Engineer: Which surface of the target does the binder cover? The target is a leucine-rich repeat domain-containing protein from Ruminococcus sp., and the starting design is a 93-residue minibinder.

Target sequence: MDYLIENGVLIKVIDPEPSVIIPDSVRIIGSVAFLGCENITDVVIPKSVISIEKFAFAGCNKIEKITIPDSVKNIDFYAFAGCKNLCEVKILAKEVKINTYAFVDNTRLKHITIQSSISKG

Starting design: MKKKDIKKLAEVLDSFVEINERAIKRAKRKDKDVAKITFSVLSAIYEYMDKGLPPKEFAKKLLDRYDKTADEFPGFKFTKEEKKEFEEIIKEL

Structure prediction before any mutation:
Amino acid sequence: MDYLIENGVLIKVIDPEPSVIIPDSVRIIGSVAFLGCENITDVVIPKSVISIEKFAFAGCNKIEKITIPDSVKNIDFYAFAGCKNLCEVKILAKEVKINTYAFVDNTRLKHITIQSSISKG
Amino acid sequence: MKKKDIKKLAEVLDSFVEINERAIKRAKRKDKDVAKITFSVLSAIYEYMDKGLPPKEFAKKLLDRYDKTADEFPGFKFTKEEKKEFEEIIKEL
């Protein structure tokens, strides 16, 4: 498994393994990075990531759950389109811009959980 | 697929979405209709990637598939100018 990364942009994962930990040098998950990666079951998005671009995870059919770290400010058009088995999206960020169609055509996705930071108390 | 083709495919998809977003905003359509268009677009993308189409042929076929799908959803059609914009990108591939 290799990562094509340029200037902090993950352009494409090559020959992905089922479990992927995106390197912490990545700031932007690029528009075709995981497009159509049907074998990936688990992806860890590091806190270095601030943007998930158009189509980035489109058609990742074996991912069931994903956590969006609190660093992410943008989830773009079609970013998770057609993820047929995606049933849980946990968003840790309070101030993320999510395109209305970022999760379009996800037949098993019933709800998106948004978690806020909880102050002491 | 070669590194240069991956970058060209990313460029094609970025340009496609920019024009598609304009069409969606113009149409002011229900999410259900957008989901139907999306299904057709993704199906085409997977088919053409599986066939290993070069980026130029990929882009031409994607535009054609979208246009035919939009016949059933007229508000989603690309304008003549939008089609030309995408065709200019194709010429540079």

Analyst: Two binder helices lie across a face made mostly of loops. Its middle holds the target's aromatic F55, F77, Y78 and Y101, with V32 and L35 alongside. Charged residues, including E6, E38, K54 and D105, surround them. All structures and outcomes here are computed rather than measured, so real binding may differ.

Engineer: The first candidate is T38A+L42I, both in helix 2. Is it predicted to strengthen or weaken binding?

Analyst: Strengthen it, so it becomes the working design. Binder A38 still rests against the target's Y78 but gives up threonine's hydrogen bond to it and the contact with V104. I42 keeps the target's F55 and A81 and adds A58. The branched isoleucine may fit that hydrophobic patch better, though neither replacement is tested alone.

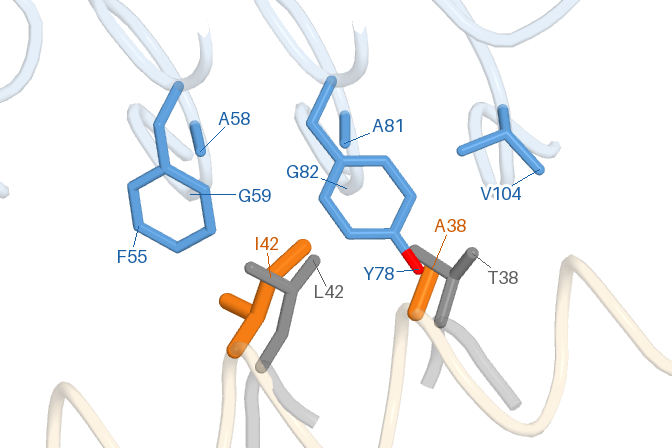
T38A and L42I near the target's F55, A58, Y78 and A81, with old side chains gray, new ones orange and target residues blue. Only one of the repeated predictions is pictured each time, with dashes for its possible hydrogen bonds; the text counts only contacts that most of the models share.

Engineer: Compare V17W, in helix 1, with the working design. Which binds more tightly?

Analyst: The working design, by a wide predicted margin. Valine sits against the target's K54, F77 and Y78. Tryptophan also reaches F55, but binder E21 loses its hydrogen bond to the target's N99. The large ring probably crowds the site and displaces its neighbours.

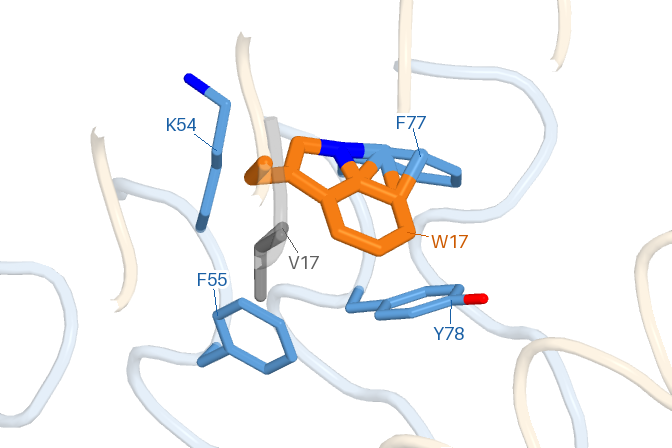
V17W among the target's K54, F55, F77 and Y78.

Engineer: Is binding impaired by K7E+E21V, both in helix 1?

Analyst: Yes, the prediction has it impaired. Binder K7 forms a salt bridge with the target's E6, and glutamate turns that into a meeting of like charges. V21 keeps the contact with the target's F77 and removes a negative charge near D76, but cannot hydrogen-bond to N99. Either replacement could be responsible.

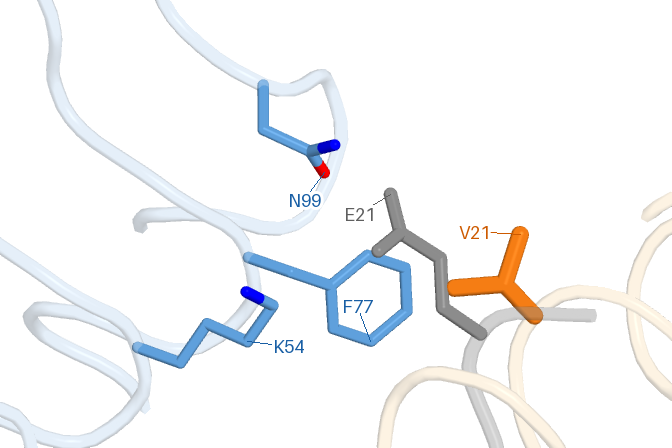
E21V beside the target's K54, F77 and N99.

Engineer: With K3I, near the start of helix 1, would the binder hold on more firmly?

Analyst: No, less firmly in the model. Isoleucine touches the target's L4, as lysine does, but loses the salt bridge to E6, and binder I6 slips off L4. A positive charge may suit this edge better than a purely hydrophobic group.

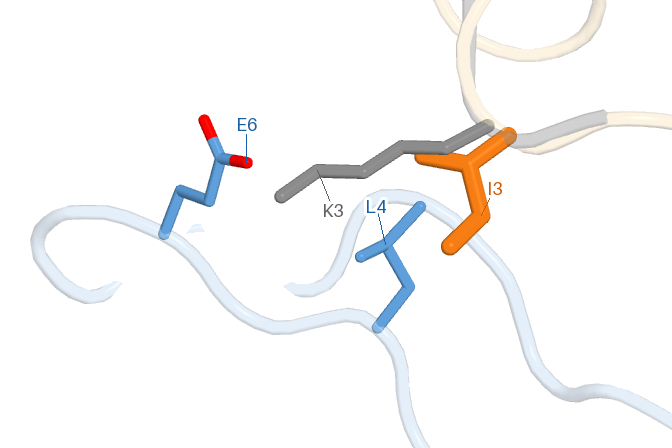
K3I next to the target's L4 and E6.

Engineer: Does I45V, in helix 2, make the binder bind better?

Analyst: Yes, predicted binding goes up, and this is now the working design. Valine contacts the target's L35 and F55 just as isoleucine does, while binder N20 gains packing against the target's Y78. Removing a methyl group may let the helices settle closer, but the contacts offer little explanation.

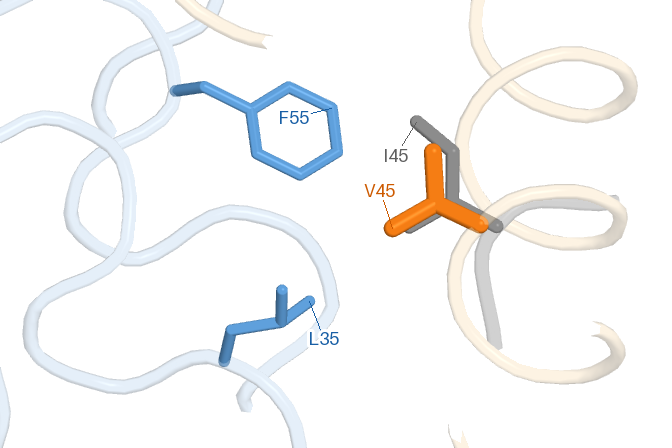
I45V against the target's L35 and F55.

Engineer: Is V17R+I37F expected to strengthen or weaken binding?

Analyst: Weaken it greatly, and the model cannot place the binder reliably. Binder V17 nestles among the target's K54, F55, F77 and Y78, whereas I37, in helix 2, only grazes Y78. I suspect the arginine, which would bring a long, positive side chain into an aromatic site beside a lysine, but there are no dependable new contacts to check.

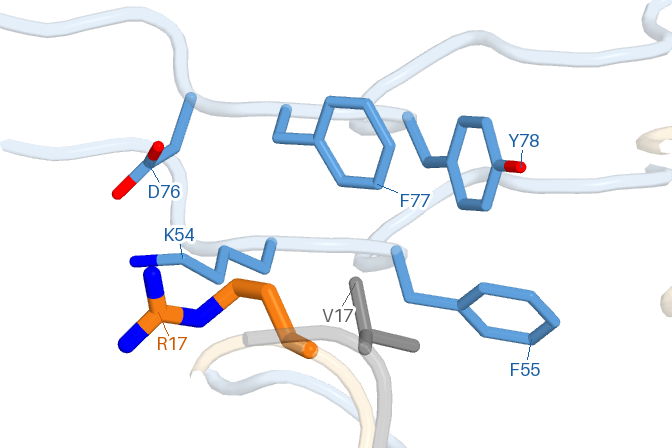
V17R laid onto the earlier design's pose, with the target's K54, F55, D76, F77 and Y78.

Engineer: Which binds more tightly, A10V+I42L or the working design?

Analyst: The working design is predicted to be much tighter. In helix 1, position 10 shifts from the target's V32 to S31. Back as leucine, position 42 keeps A58 but loses F55 and A81, and binder V45 also leaves F55. The packing around that ring seems disrupted, whether by valine's extra bulk, leucine's shape or both.

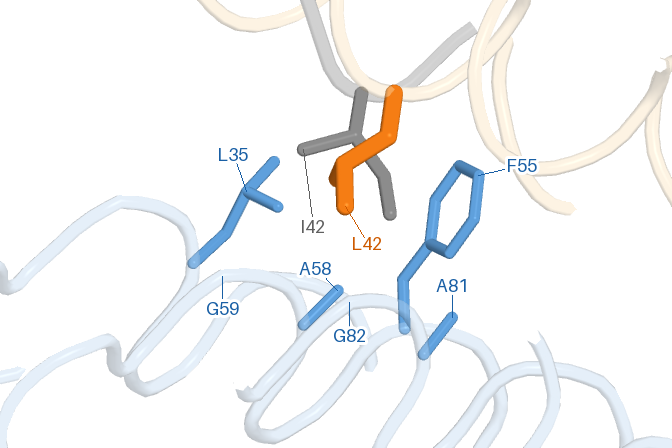
I42L near the target's F55, A58 and A81.

Engineer: Is binding impaired by E21M?

Analyst: Yes, severely, according to the prediction. Methionine keeps the contact with the target's F77 but loses the hydrogen bond to N99. Farther away, binder I42 and V45 come off the target's F55. Glutamate's polar tip may help position the whole binder, outweighing any repulsion from the target's D76.

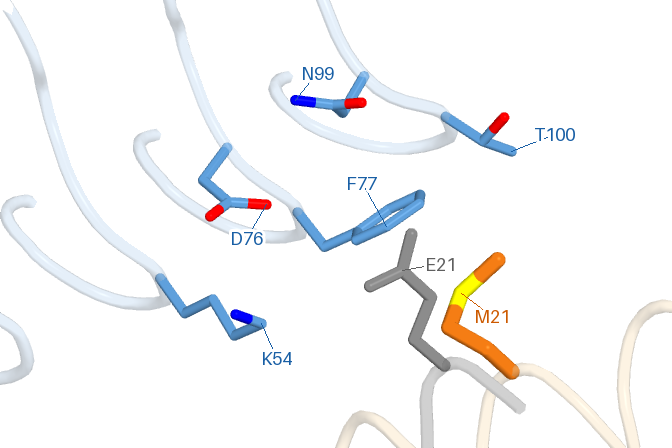
E21M beside the target's K54, D76, F77 and N99.

Engineer: Would V17N+E21L+A35Y give a firmer hold?

Analyst: No, the expected hold is far weaker, with no trustworthy placement on the target. Asparagine brings a polar group to valine's aromatic site, and leucine cannot make glutamate's hydrogen bond to the target's N99. In helix 2, tyrosine adds bulk where alanine meets the target's D105. Any of these could contribute.

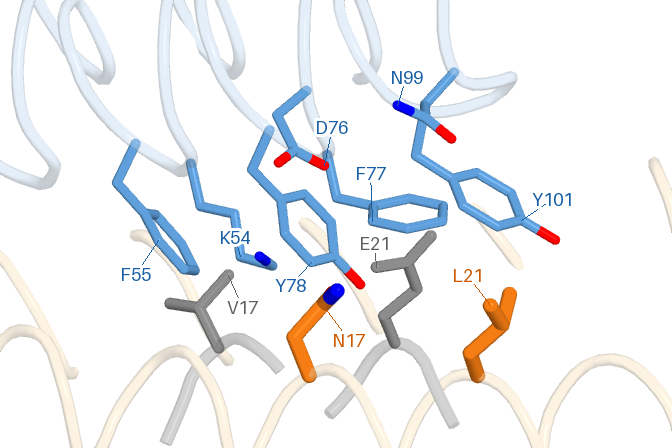
V17N and E21L with the target's K54, F55, F77, Y78 and N99.

Engineer: Does I6M+A35I improve binding?

Analyst: No, it is predicted to bind much worse, again without a reliable position for the binder. In the working design, binder I6 in helix 1 lies against the target's K12, and A35 against D105. Both candidates that enlarge position 35 fare badly, which hints at limited room, but each carries other replacements.

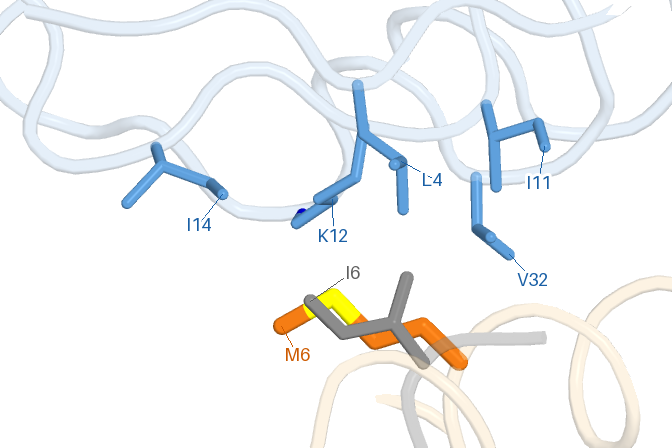
I6M near the target's L4, I11, K12 and V32.

Engineer: Is E18D+I24L, in helix 1, predicted to strengthen or weaken binding?

Analyst: Weaken it. Binder E18 has no consistent partner, while D18 forms a salt bridge with the target's K54. L24 touches the target's F77 and Y101, as isoleucine does. The contacts don't explain the decline, although aspartate is generally less favorable in a helix than glutamate.

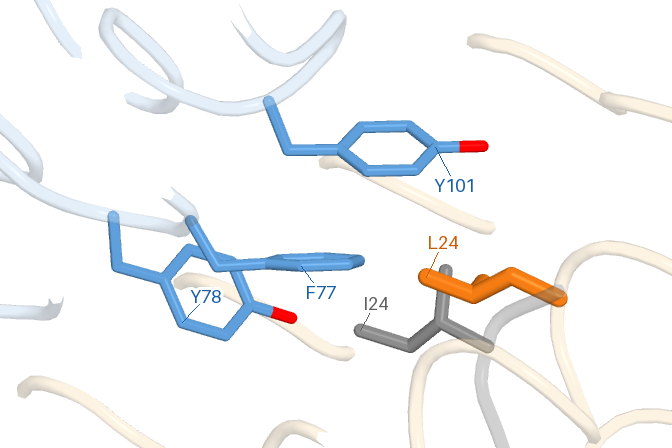
I24L against the target's F77, Y78 and Y101.

Engineer: How does K3R compare with the working design?

Analyst: They look equivalent in the prediction, so lysine stays. In this working design, binder K3 only brushes the target's L4, and arginine lies more fully against it. Unlike isoleucine, arginine keeps the positive charge, which may be why it is tolerated, though it makes no salt bridge.

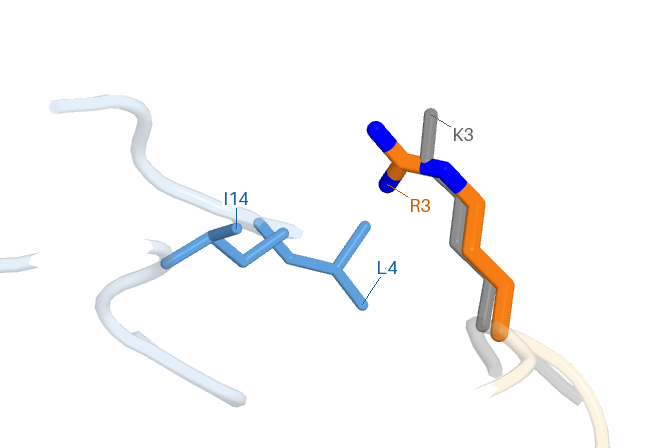
K3R beside the target's L4 and I14.

Engineer: Is binding impaired by L13A+V45A?

Analyst: Yes, the computed loss is large. Binder L13, in helix 1, covers the target's V32 and F55, while A13 hardly reaches V32. A45 keeps the target's L35 but loses F55, and binder A10 loses V32. Shrinking both side chains probably leaves a gap over F55, though their shares can't be separated.

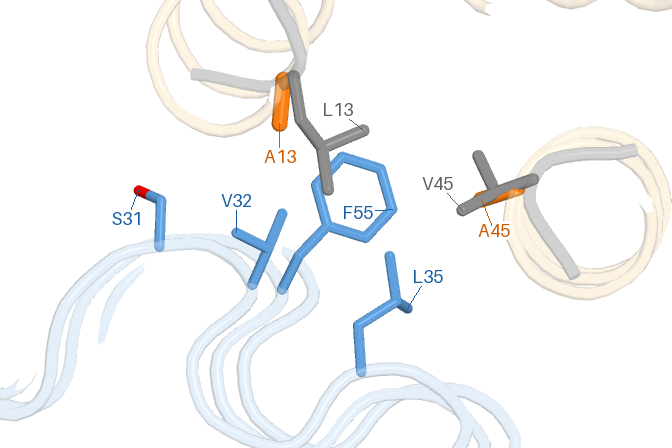
L13A and V45A around the target's V32, L35 and F55.

Engineer: Would I37F+F39R, both in helix 2, hold the target more firmly?

Analyst: No, about as firmly as before in the model, and neither is kept. Position 37 skims the target's Y78 with either side chain. Binder F39 lightly touches the target's K84 and D105, and R39 forms a salt bridge with D105, perhaps too exposed to add much. That I37F is tolerated here points further toward V17R as the cause of the earlier drop.

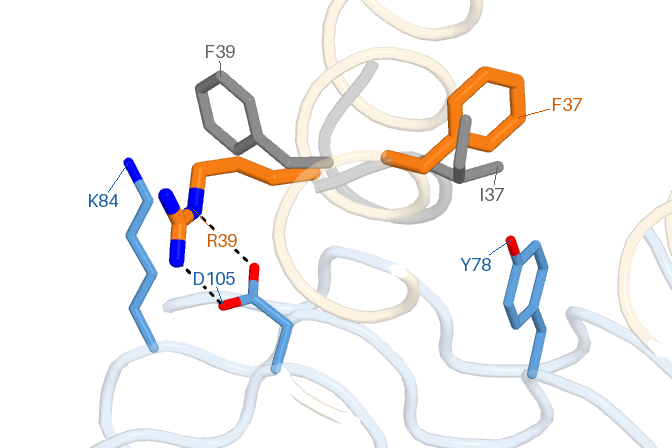
I37F and F39R near the target's Y78, K84 and D105.

Engineer: Does D14E+K30T+Y46Q make the binder bind better?

Analyst: Yes, predicted binding rises, and all three enter the working design. In helix 1, D14 only grazes the target's S31 and K54, whereas the longer E14 hydrogen-bonds to S31. Loop position 30 has no lasting target contact either way. In helix 2, Y46 lies on the target's G36, E38 and G59 and bonds to the backbone of A58. Q46 instead hydrogen-bonds to E38 and the backbone of G59.

Binder E21 also gains a salt bridge with the target's K54, although binder D50 comes near the like-charged E38. Better polar pairing plausibly explains the gain, but no single replacement can take the credit.

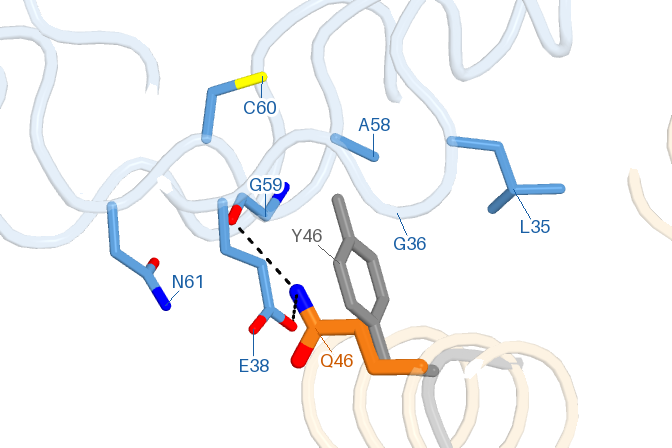
Y46Q beside the target's G36, E38, A58 and G59.

Engineer: Is E21L on its own predicted to strengthen or weaken binding?

Analyst: Weaken it sharply. Leucine keeps the target's F77 but loses both the salt bridge to K54 and the hydrogen bond to N99. Binder N20 and Q46 also lose packing against the target's Y78 and E38, respectively. As with methionine, hydrophobic contact apparently cannot replace glutamate's polar interactions.

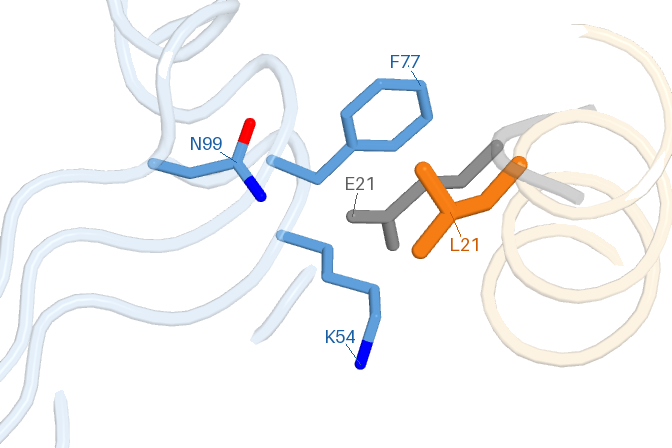
E21L beside the target's K54, F77 and N99.

Engineer: Which design comes out best overall?

Analyst: The one carrying D14E+K30T+T38A+L42I+I45V+Y46Q. It is predicted to bind far better than the starting design, and its interface is modelled with confidence.

Final design: MKKKDIKKLAEVLESFVEINERAIKRAKRTDKDVAKIAFSVISAVQEYMDKGLPPKEFAKKLLDRYDKTADEFPGFKFTKEEKKEFEEIIKEL

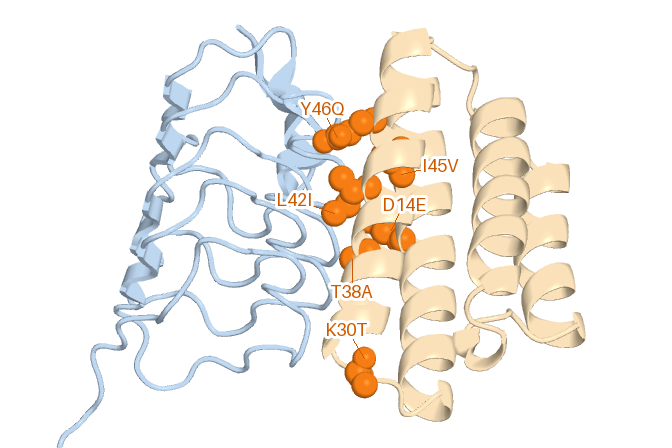
The whole final complex, with the target pale blue, the binder pale orange and side chains that differ from the start as orange spheres.

Engineer: So what does this target want from a binder?

Analyst: The predictions favor closely fitted hydrophobic side chains around the target's F55, supplied by binder L13, V17, I42 and V45. Position 17 appears to need something compact and nonpolar, and valine beats isoleucine at 45. Small residues at 10, 35 and 38, and isoleucine at 24, belong to the best design, though the evidence comes only from combined replacements.

Around that core, the predictions favor polar partners, most clearly binder E21 for the target's K54 and N99. More tentatively, they favor a positive residue at 3, K7 for the target's E6, E14 for S31 and Q46 for E38 and the G59 backbone.

They argue against bulk at 17, a hydrophobic residue at 21 and trimming both 13 and 45 to alanine. Nor is an added salt bridge enough by itself: the candidates that introduce one at 18 or 39 show no predicted gain.